The target is the DUF2922 domain-containing protein of Bacillus thermotolerans.

Target sequence: MNTVLELYFISQLGEEEKMTVRNPKPDLTADEIKSVMEDMIAADIFVTPSGAIASPSRARYVKRTTQDVEF

Starting antibody Fv, numbered sequentially along each chain: VH: EVKLQESGGGLVQPGGSLKLSCATSGFTDDIYLTYWVRQTPEKRLEWVAYIFDISNRRYYPDTVKGRFTISRDNAKNTLYLQMSRLKSEDTAMYYCARYDLITHRSYWGQGTTVTVSS VL: DIVLTQSPSSLSASLGDTITITCHASQNVDNYLSWYQQKPGNIPKLLIYKASNLQTGVPSRFSGSGSGTGFTLTISSLQPEDIATYYCQQMRKPPYTFGGGTKLEIK

Predicted complex (target, then binder):
Amino acid sequence: MNTVLELYFISQLGEEEKMTVRNPKPDLTADEIKSVMEDMIAADIFVTPSGAIASPSRARYVKRTTQDVEF
Amino acid sequence: EVKLQESGGGLVQPGGSLKLSCATSGFTDDIYLTYWVRQTPEKRLEWVAYIFDISNRRYYPDTVKGRFTISRDNAKNTLYLQMSRLKSEDTAMYYCARYDLITHRSYWGQGTTVTVSS
Amino acid sequence: DIVLTQSPSSLSASLGDTITITCHASQNVDNYLSWYQQKPGNIPKLLIYKASNLQTGVPSRFSGSGSGTGFTLTISSLQPEDIATYYCQQMRKPPYTFGGGTKLEIK
């Protein structure tokens, strides 16, 4: 079972840009996630193809599961 | 559990080069700040290089820019610090460290000593 | 670069005392100011993050306050294990600079 946390930001040019956390803590609250995103913006060192990240857009956990098929 | 282990320190002459390694275990999180910090004989702490894991961007202070290079090999879970044109003021204990931007936990290795002396 | 000036550079206090250490930033760092403790022979340990938040496992007799350019670490009810050098660090703007340290001794 593989879960990632996707963080979506609005860049300086207005585009939505994604950053992915590969081994996220499992039970982060919305306030904790938003706080981290605001800290990343304030650090002013994250740059995307459409410029620096400027505001939080959305976030989601994405869980992938697999089931083997036996022959 | 995060573990960090530095290696590669030693005695080197001024103008020489040295490559430090930092073995990390159990982590591939992208929302860490991973960095090298040195502690001088006068006990001053100086940040010398960092990489944001999520963006893979690298930063250096002017005191080492152009001489030091941080790099990462994710397949080996290893962080490197390539140091060149070493000066006597680079003599320090070099720590590898990670900072979790979510939990605000700070992880440090035990350090490796670099001595630049003729 | 943002210069952090700690005061005092050293102090000696008695068990049970309350002491304060200050950190002044040359530019606004909002609340992106941390405090580290380094006991003799050990690696630095994070005590306080984002000016006032106590790290897990740190005794409540440690507290931090301040924002912008002025910050204070307070240690109440001093214990023998508090013998250490204390450092502030800003993480607002690279390079993420440290203060010069405050060496605390217990009489």

All structures and binding effects described here are predicted, not measured.

## Variant 1

Heavy-chain D29A, Y50H and F52M together are inferior by the score to the starting design, which remains the current lead. Originally, D29 forms a salt bridge with target K25, Y50 rests against target I45, and F52 covers target I45 and F46. The variant has no reliable pose; losing both charge pairing and aromatic surface is a plausible cause.

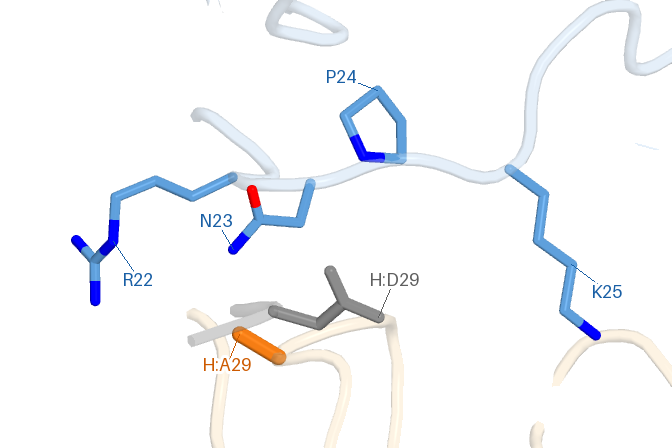
Heavy-chain D29A, with the old side chain in gray, the new in orange, and target R22, N23, P24 and K25 in blue. Throughout, dashed lines are the polar contacts of just the one model drawn; only those that persist from model to model count as bonds in the text.

## Variant 2

Heavy-chain L101F, in CDR-H3, is predicted to stabilize the complex greatly and is carried forward. The leucine only grazes target V36, whereas phenylalanine lies against target D39, A43 and F46. Light-chain K50, P94 and Y96 also gain packing against target D39, D44 and I45, respectively. The larger ring probably fills spare room beside the target helix and helps seat the light chain.

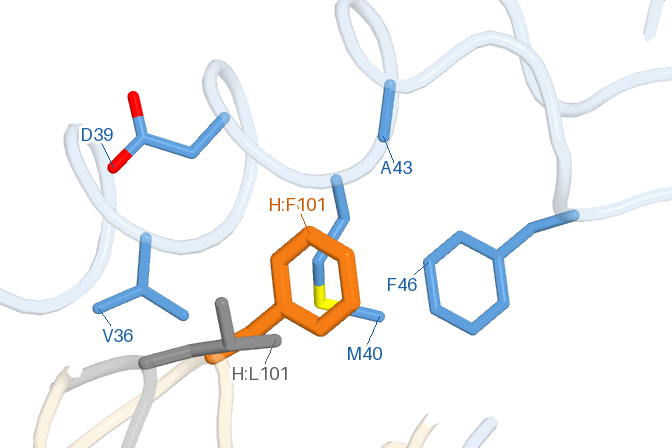
Heavy-chain L101F beside target V36, D39, M40, A43 and F46.

## Variant 3

Light-chain R92Y, in CDR-L3, is far inferior to the current lead by the score. Arginine leans on target A42 and hydrogen-bonds to its backbone; with tyrosine, the binding mode is uncertain. A rigid ring may be unable to place a donor where the flexible arginine does.

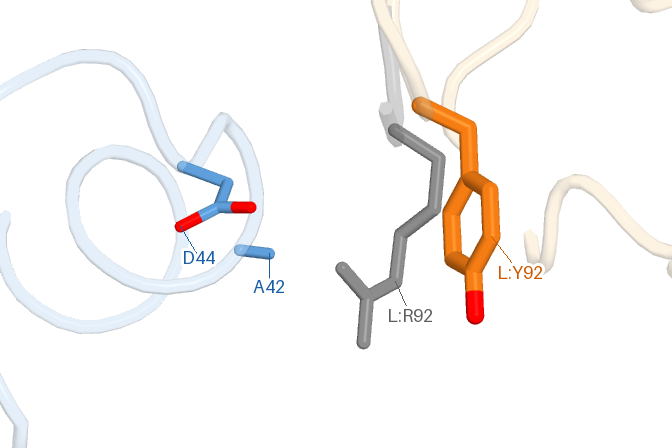
Light-chain R92Y near target A42 and D44.

## Variant 4

Light-chain Y96R, also in CDR-L3, is predicted to destabilize the complex strongly. Tyrosine hydrogen-bonds to the backbone of target A43 and lies against target I45. Arginine loses the bond and only brushes I45, suggesting that its charged tip is a poor substitute for a ring beside this nonpolar side chain.

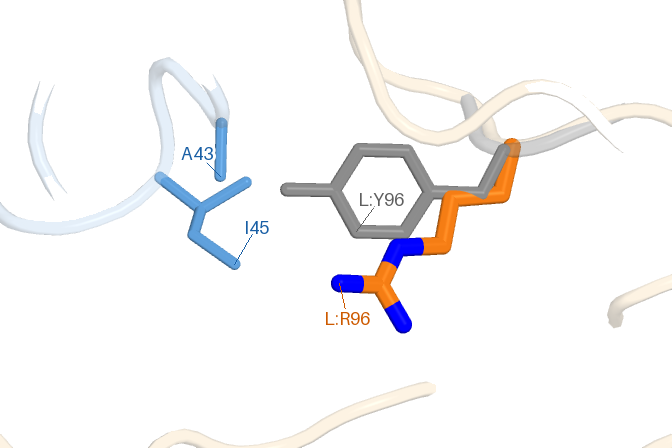
Light-chain Y96R with target A43 and I45.

## Variant 5

Combining heavy-chain I31L with light-chain R92Y and P94Q gives a far inferior design by the score. In CDR-H1, L31 keeps target V21 and adds target M40. However, Y92 touches target A42 without the backbone hydrogen bond, Q94 keeps target I45 but loses target D44, and heavy-chain F101 parts from target D39. The losses appear to outweigh the gain, and R92Y is already costly alone.

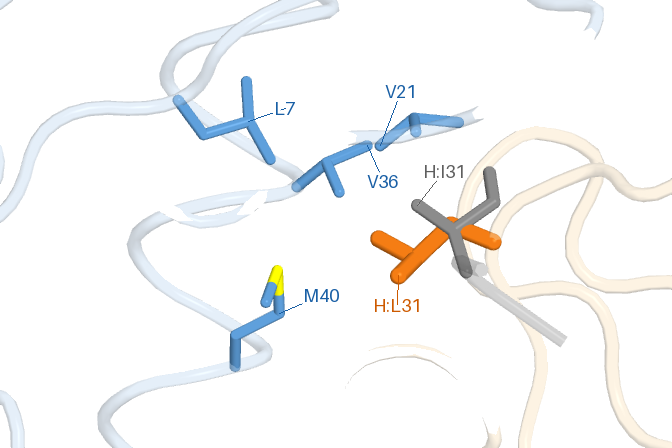
Heavy-chain I31L among target L7, V21, V36 and M40, with the old binder superposed on the new pose.

## Variant 6

Light-chain Y32D, in CDR-L1, is predicted to destabilize the complex severely. Tyrosine hydrogen-bonds to target D39 and packs against both it and target A42. The variant cannot be placed with confidence, but aspartate would remove packing surface and could repel the target's carboxylate.

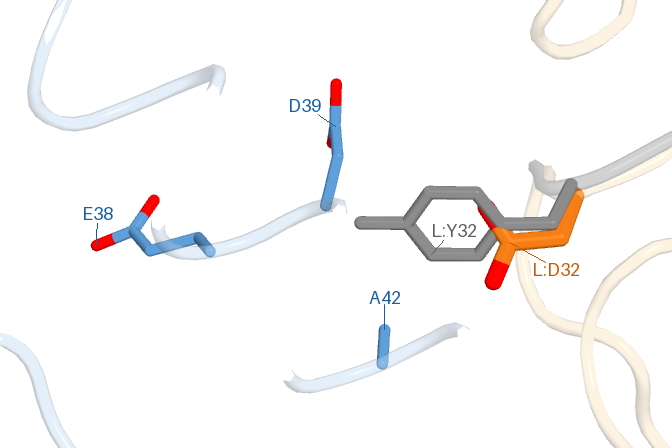
Light-chain Y32D near target E38, D39 and A42, with the variant superposed on the earlier pose.

## Variant 7

Light-chain Y96K is inferior by the score. Lysine preserves the hydrogen bond to the backbone of target A43 but gives up the contact with target I45. Beside the larger penalty for Y96R, which also loses the bond, this suggests that both roles of the tyrosine contribute.

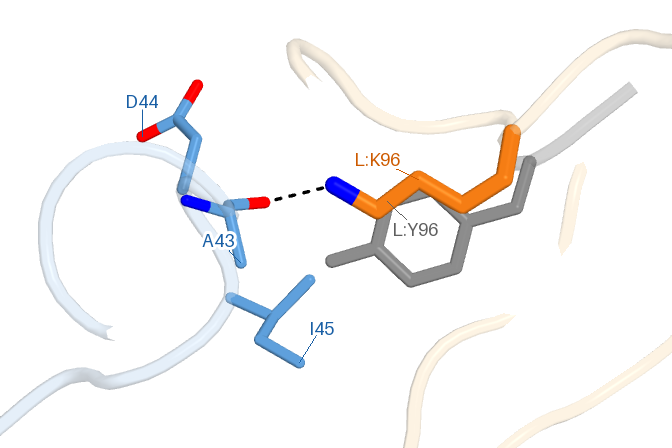
Light-chain Y96K beside target A43, D44 and I45.

## Variant 8

For light-chain Y32F, the prediction is a large destabilization of the complex. Phenylalanine retains the ring that meets target D39 and A42 but lacks the hydroxyl that bonds to D39. Leaving that carboxylate unpartnered beside a rigid ring may be costly, though no dependable pose is available to support this.

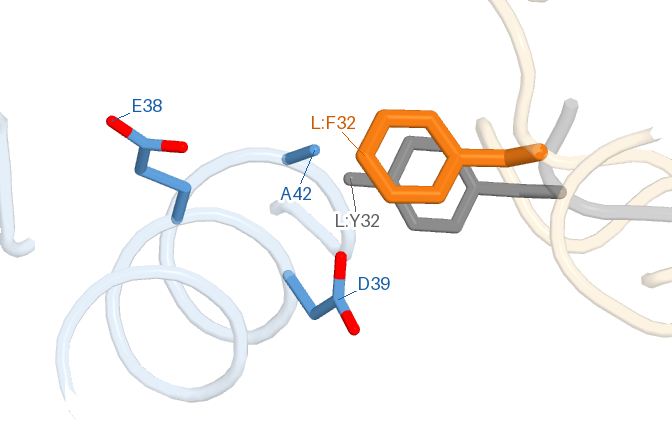
Light-chain Y32F with target E38, D39 and A42.

## Variant 9

Heavy-chain Y50R and F101S, together with light-chain K50L, are far inferior by the score. They remove the ring against target I45, the ring against target D39, A43 and F46, and the CDR-L2 salt bridge to target D39. The resulting pose is uncertain, and the penalty cannot be assigned to any one mutation.

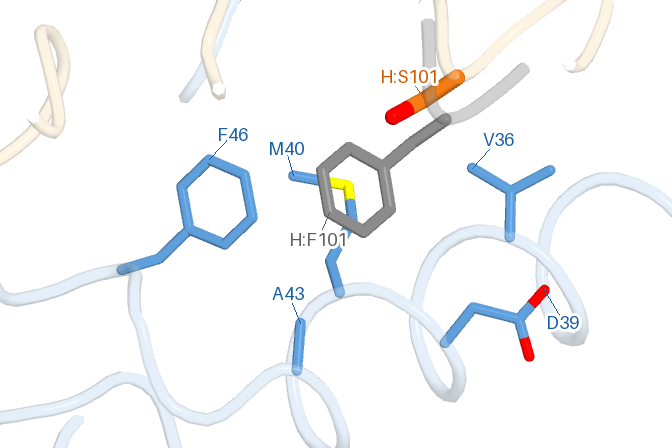
Heavy-chain F101S near target V36, D39, M40, A43 and F46, with the variant superposed on the earlier pose.

## Variant 10

Heavy-chain I31R is predicted to destabilize the complex. Arginine still touches target V21, and its neighbors gain contacts: the heavy-chain T28 backbone hydrogen-bonds to target R22, while heavy-chain D30 meets target M19 and pairs backbones with target T20. Yet heavy-chain F101 loses target D39. That loss, or a charge in nonpolar surroundings, may outweigh the additions.

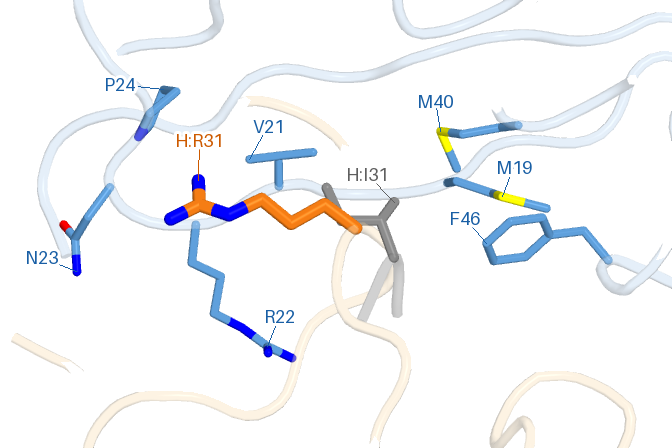
Heavy-chain I31R among target M19, V21, R22, M40 and F46.

## Variant 11

Heavy-chain F52D, I54L and R57N, all in CDR-H2, are jointly superior by the score and enter the current lead. The old residues contact target F46, M19 and V47, respectively; D52 and L54 have no persistent partner, and N57 only skims V47. Meanwhile, heavy-chain L33 gains target F46 and heavy-chain framework W47 gains target I45. The antibody may settle differently against this nonpolar loop, although no single mutation can take the credit.

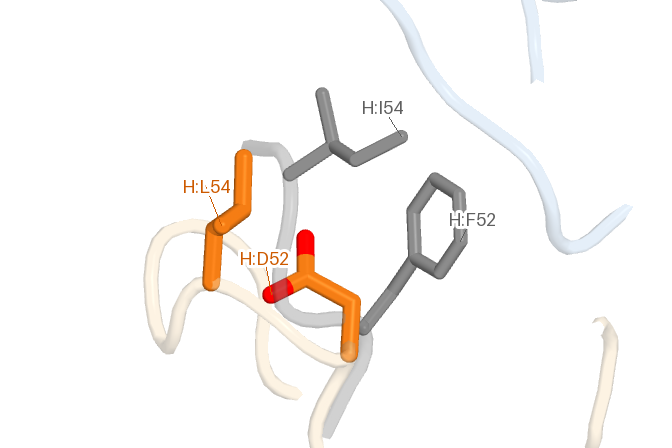
Heavy-chain I54L and F52D, with the old binder superposed on the new pose and no target residue near enough to draw.

## Variant 12

Heavy-chain D100E, in CDR-H3, is predicted to stabilize the complex and is retained. Glutamate carries the same charge one methylene farther out, but neither residue contacts the target consistently here. Heavy-chain N57 gains packing against target V47, while heavy-chain D30 loses target V21. These shifts do not clearly explain the result.

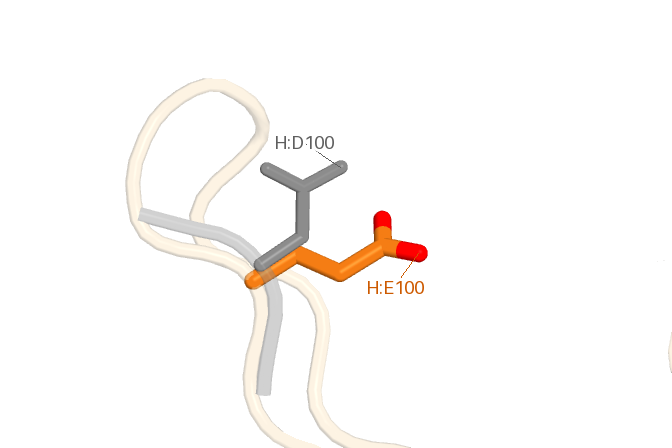
Heavy-chain D100E, with no target residue near enough to draw.

## Variant 13

By the score, heavy-chain I102T is inferior to the current lead. This CDR-H3 isoleucine spans target V21, L28 and V36, whereas the smaller, more polar threonine misses V21. Heavy-chain I31, L33 and N57 also lose target F46, I45 and V47, respectively. Nonpolar bulk here seems to support packing well beyond its own patch.

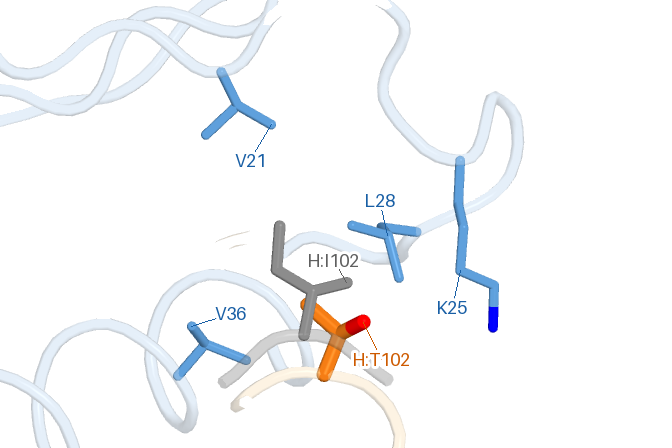
Heavy-chain I102T beside target V21, K25, L28 and V36.

## Variant 14

Heavy-chain I31V leaves predicted stability about unchanged and is not adopted. Valine, one carbon shorter, keeps target M40 and F46 but no longer reaches target V21. Heavy-chain I102 also loses V21, and heavy-chain N57 loses target V47. A compact, branched side chain apparently suffices despite these losses.

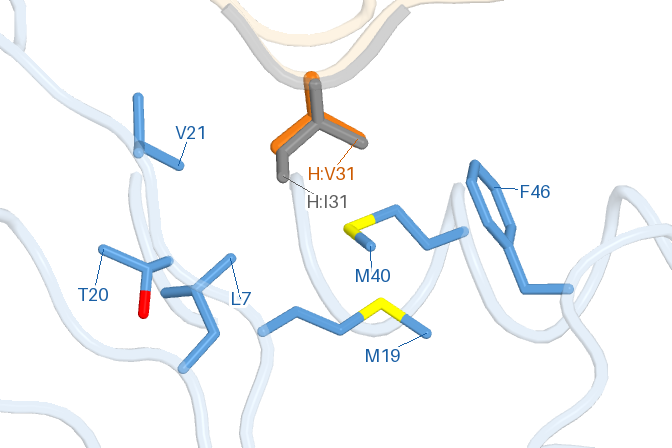
Heavy-chain I31V among target L7, M19, V21, M40 and F46.

## Variant 15

Light-chain Y32M is about level by the score, so the current lead keeps tyrosine. Methionine gives up the hydrogen bond and packing with target D39, retains target A42 and adds target A43. The bond therefore appears replaceable: a flexible nonpolar chain may find compensating contact that phenylalanine and aspartate cannot.

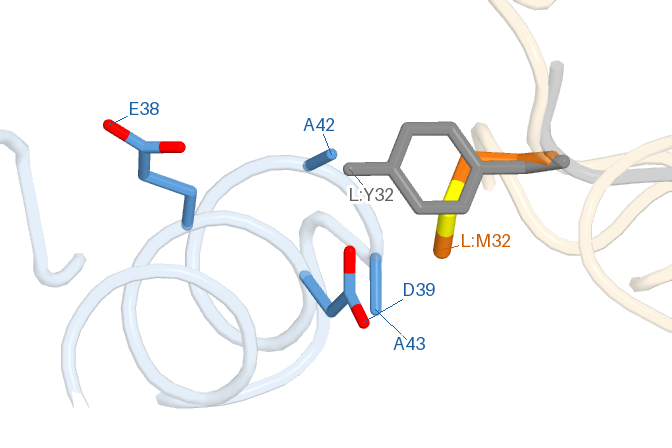
Light-chain Y32M with target E38, D39, A42 and A43.

## Variant 16

Heavy-chain Y50K, in CDR-H2, is predicted to destabilize the complex. Lysine, like tyrosine, contacts target I45. Heavy-chain D52 gains target F46 and heavy-chain L54 gains target M19 and F46, while heavy-chain I102 loses target V21. The contacts give no clear answer, but a broad ring may cover I45 better than a slender, charged chain.

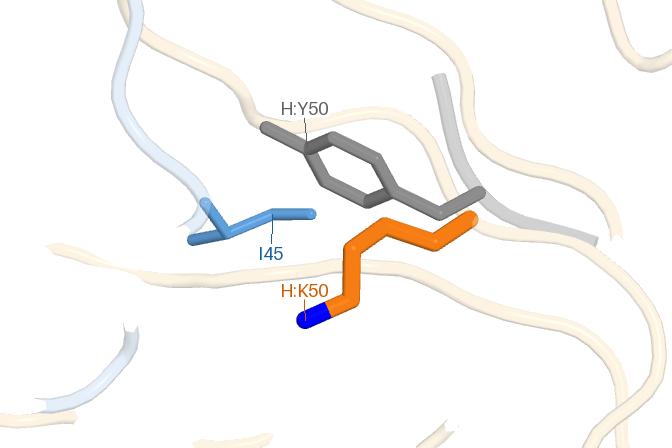
Heavy-chain Y50K beside target I45.

## Variant 17

Heavy-chain I31W is inferior by the score. Tryptophan keeps target V21 and M40 and adds target L7, M19 and T20, but loses target F46. Heavy-chain N57 gains a hydrogen bond to the target V47 backbone, while heavy-chain L33 and I102 lose target I45 and V21, respectively. The bulky indole may extend its own reach at the expense of neighboring packing.

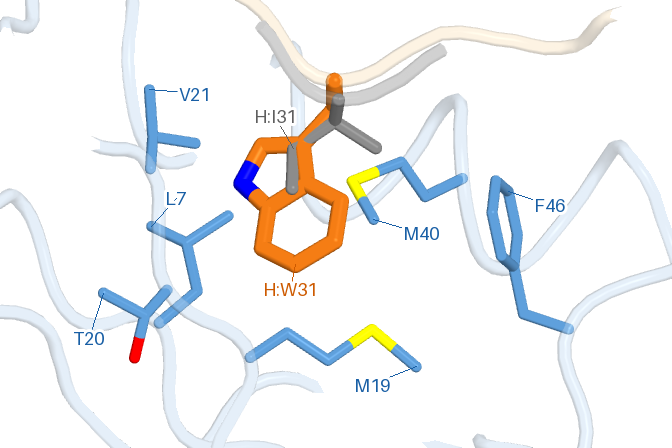
Heavy-chain I31W among target L7, M19, T20, V21, M40 and F46.

## The final design

Variant 12 is the best overall, far superior to the start by the score, and its interface is predicted with confidence. It carries heavy-chain F52D, I54L, R57N, D100E and L101F, with the light chain unchanged.

Final sequence: VH: EVKLQESGGGLVQPGGSLKLSCATSGFTDDIYLTYWVRQTPEKRLEWVAYIDDLSNNRYYPDTVKGRFTISRDNAKNTLYLQMSRLKSEDTAMYYCARYEFITHRSYWGQGTTVTVSS VL: DIVLTQSPSSLSASLGDTITITCHASQNVDNYLSWYQQKPGNIPKLLIYKASNLQTGVPSRFSGSGSGTGFTLTISSLQPEDIATYYCQQMRKPPYTFGGGTKLEIK

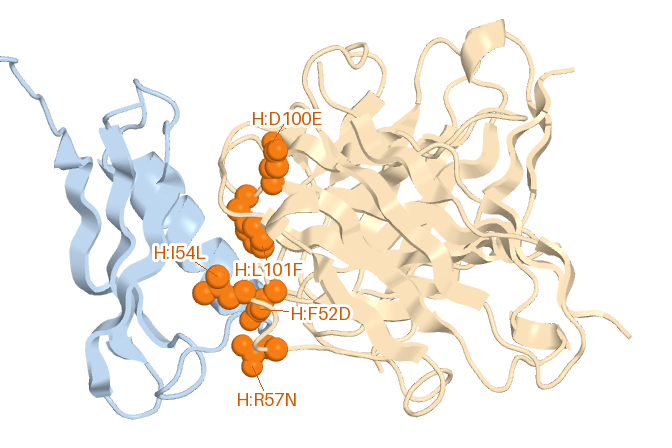
The final complex, with the target in pale blue, the binder in pale orange, and side chains that differ from the start as orange spheres.

## What this target wants from a binder

The predictions favor well-fitted nonpolar side chains from the heavy chain: an aromatic F101 against target D39, M40, A43 and F46; an aliphatic I102 against target V21, L28 and V36; and isoleucine or valine at position 31 against target M40 and F46. Heavy-chain L33, W47, Y50 and N57 cover the target loop from I45 to V47, with tyrosine preferred to lysine at position 50.

From the light chain, they favor packing combined with polar bonds. R92 and Y96 bond to the backbone of target A42 and A43, P94 rests on target D44 and I45, and K50 engages target S35 and D39, though P94 and K50 are never mutated alone. Light-chain position 32 accepts tyrosine or methionine.

The predictions disfavor aspartate or phenylalanine at light-chain 32, tyrosine at light-chain 92, and threonine at heavy-chain 102. They also disfavor positive charge at light-chain 96 or heavy-chain 31 and 50, and the bulk of tryptophan at heavy-chain 31, even where such mutations bring new contacts.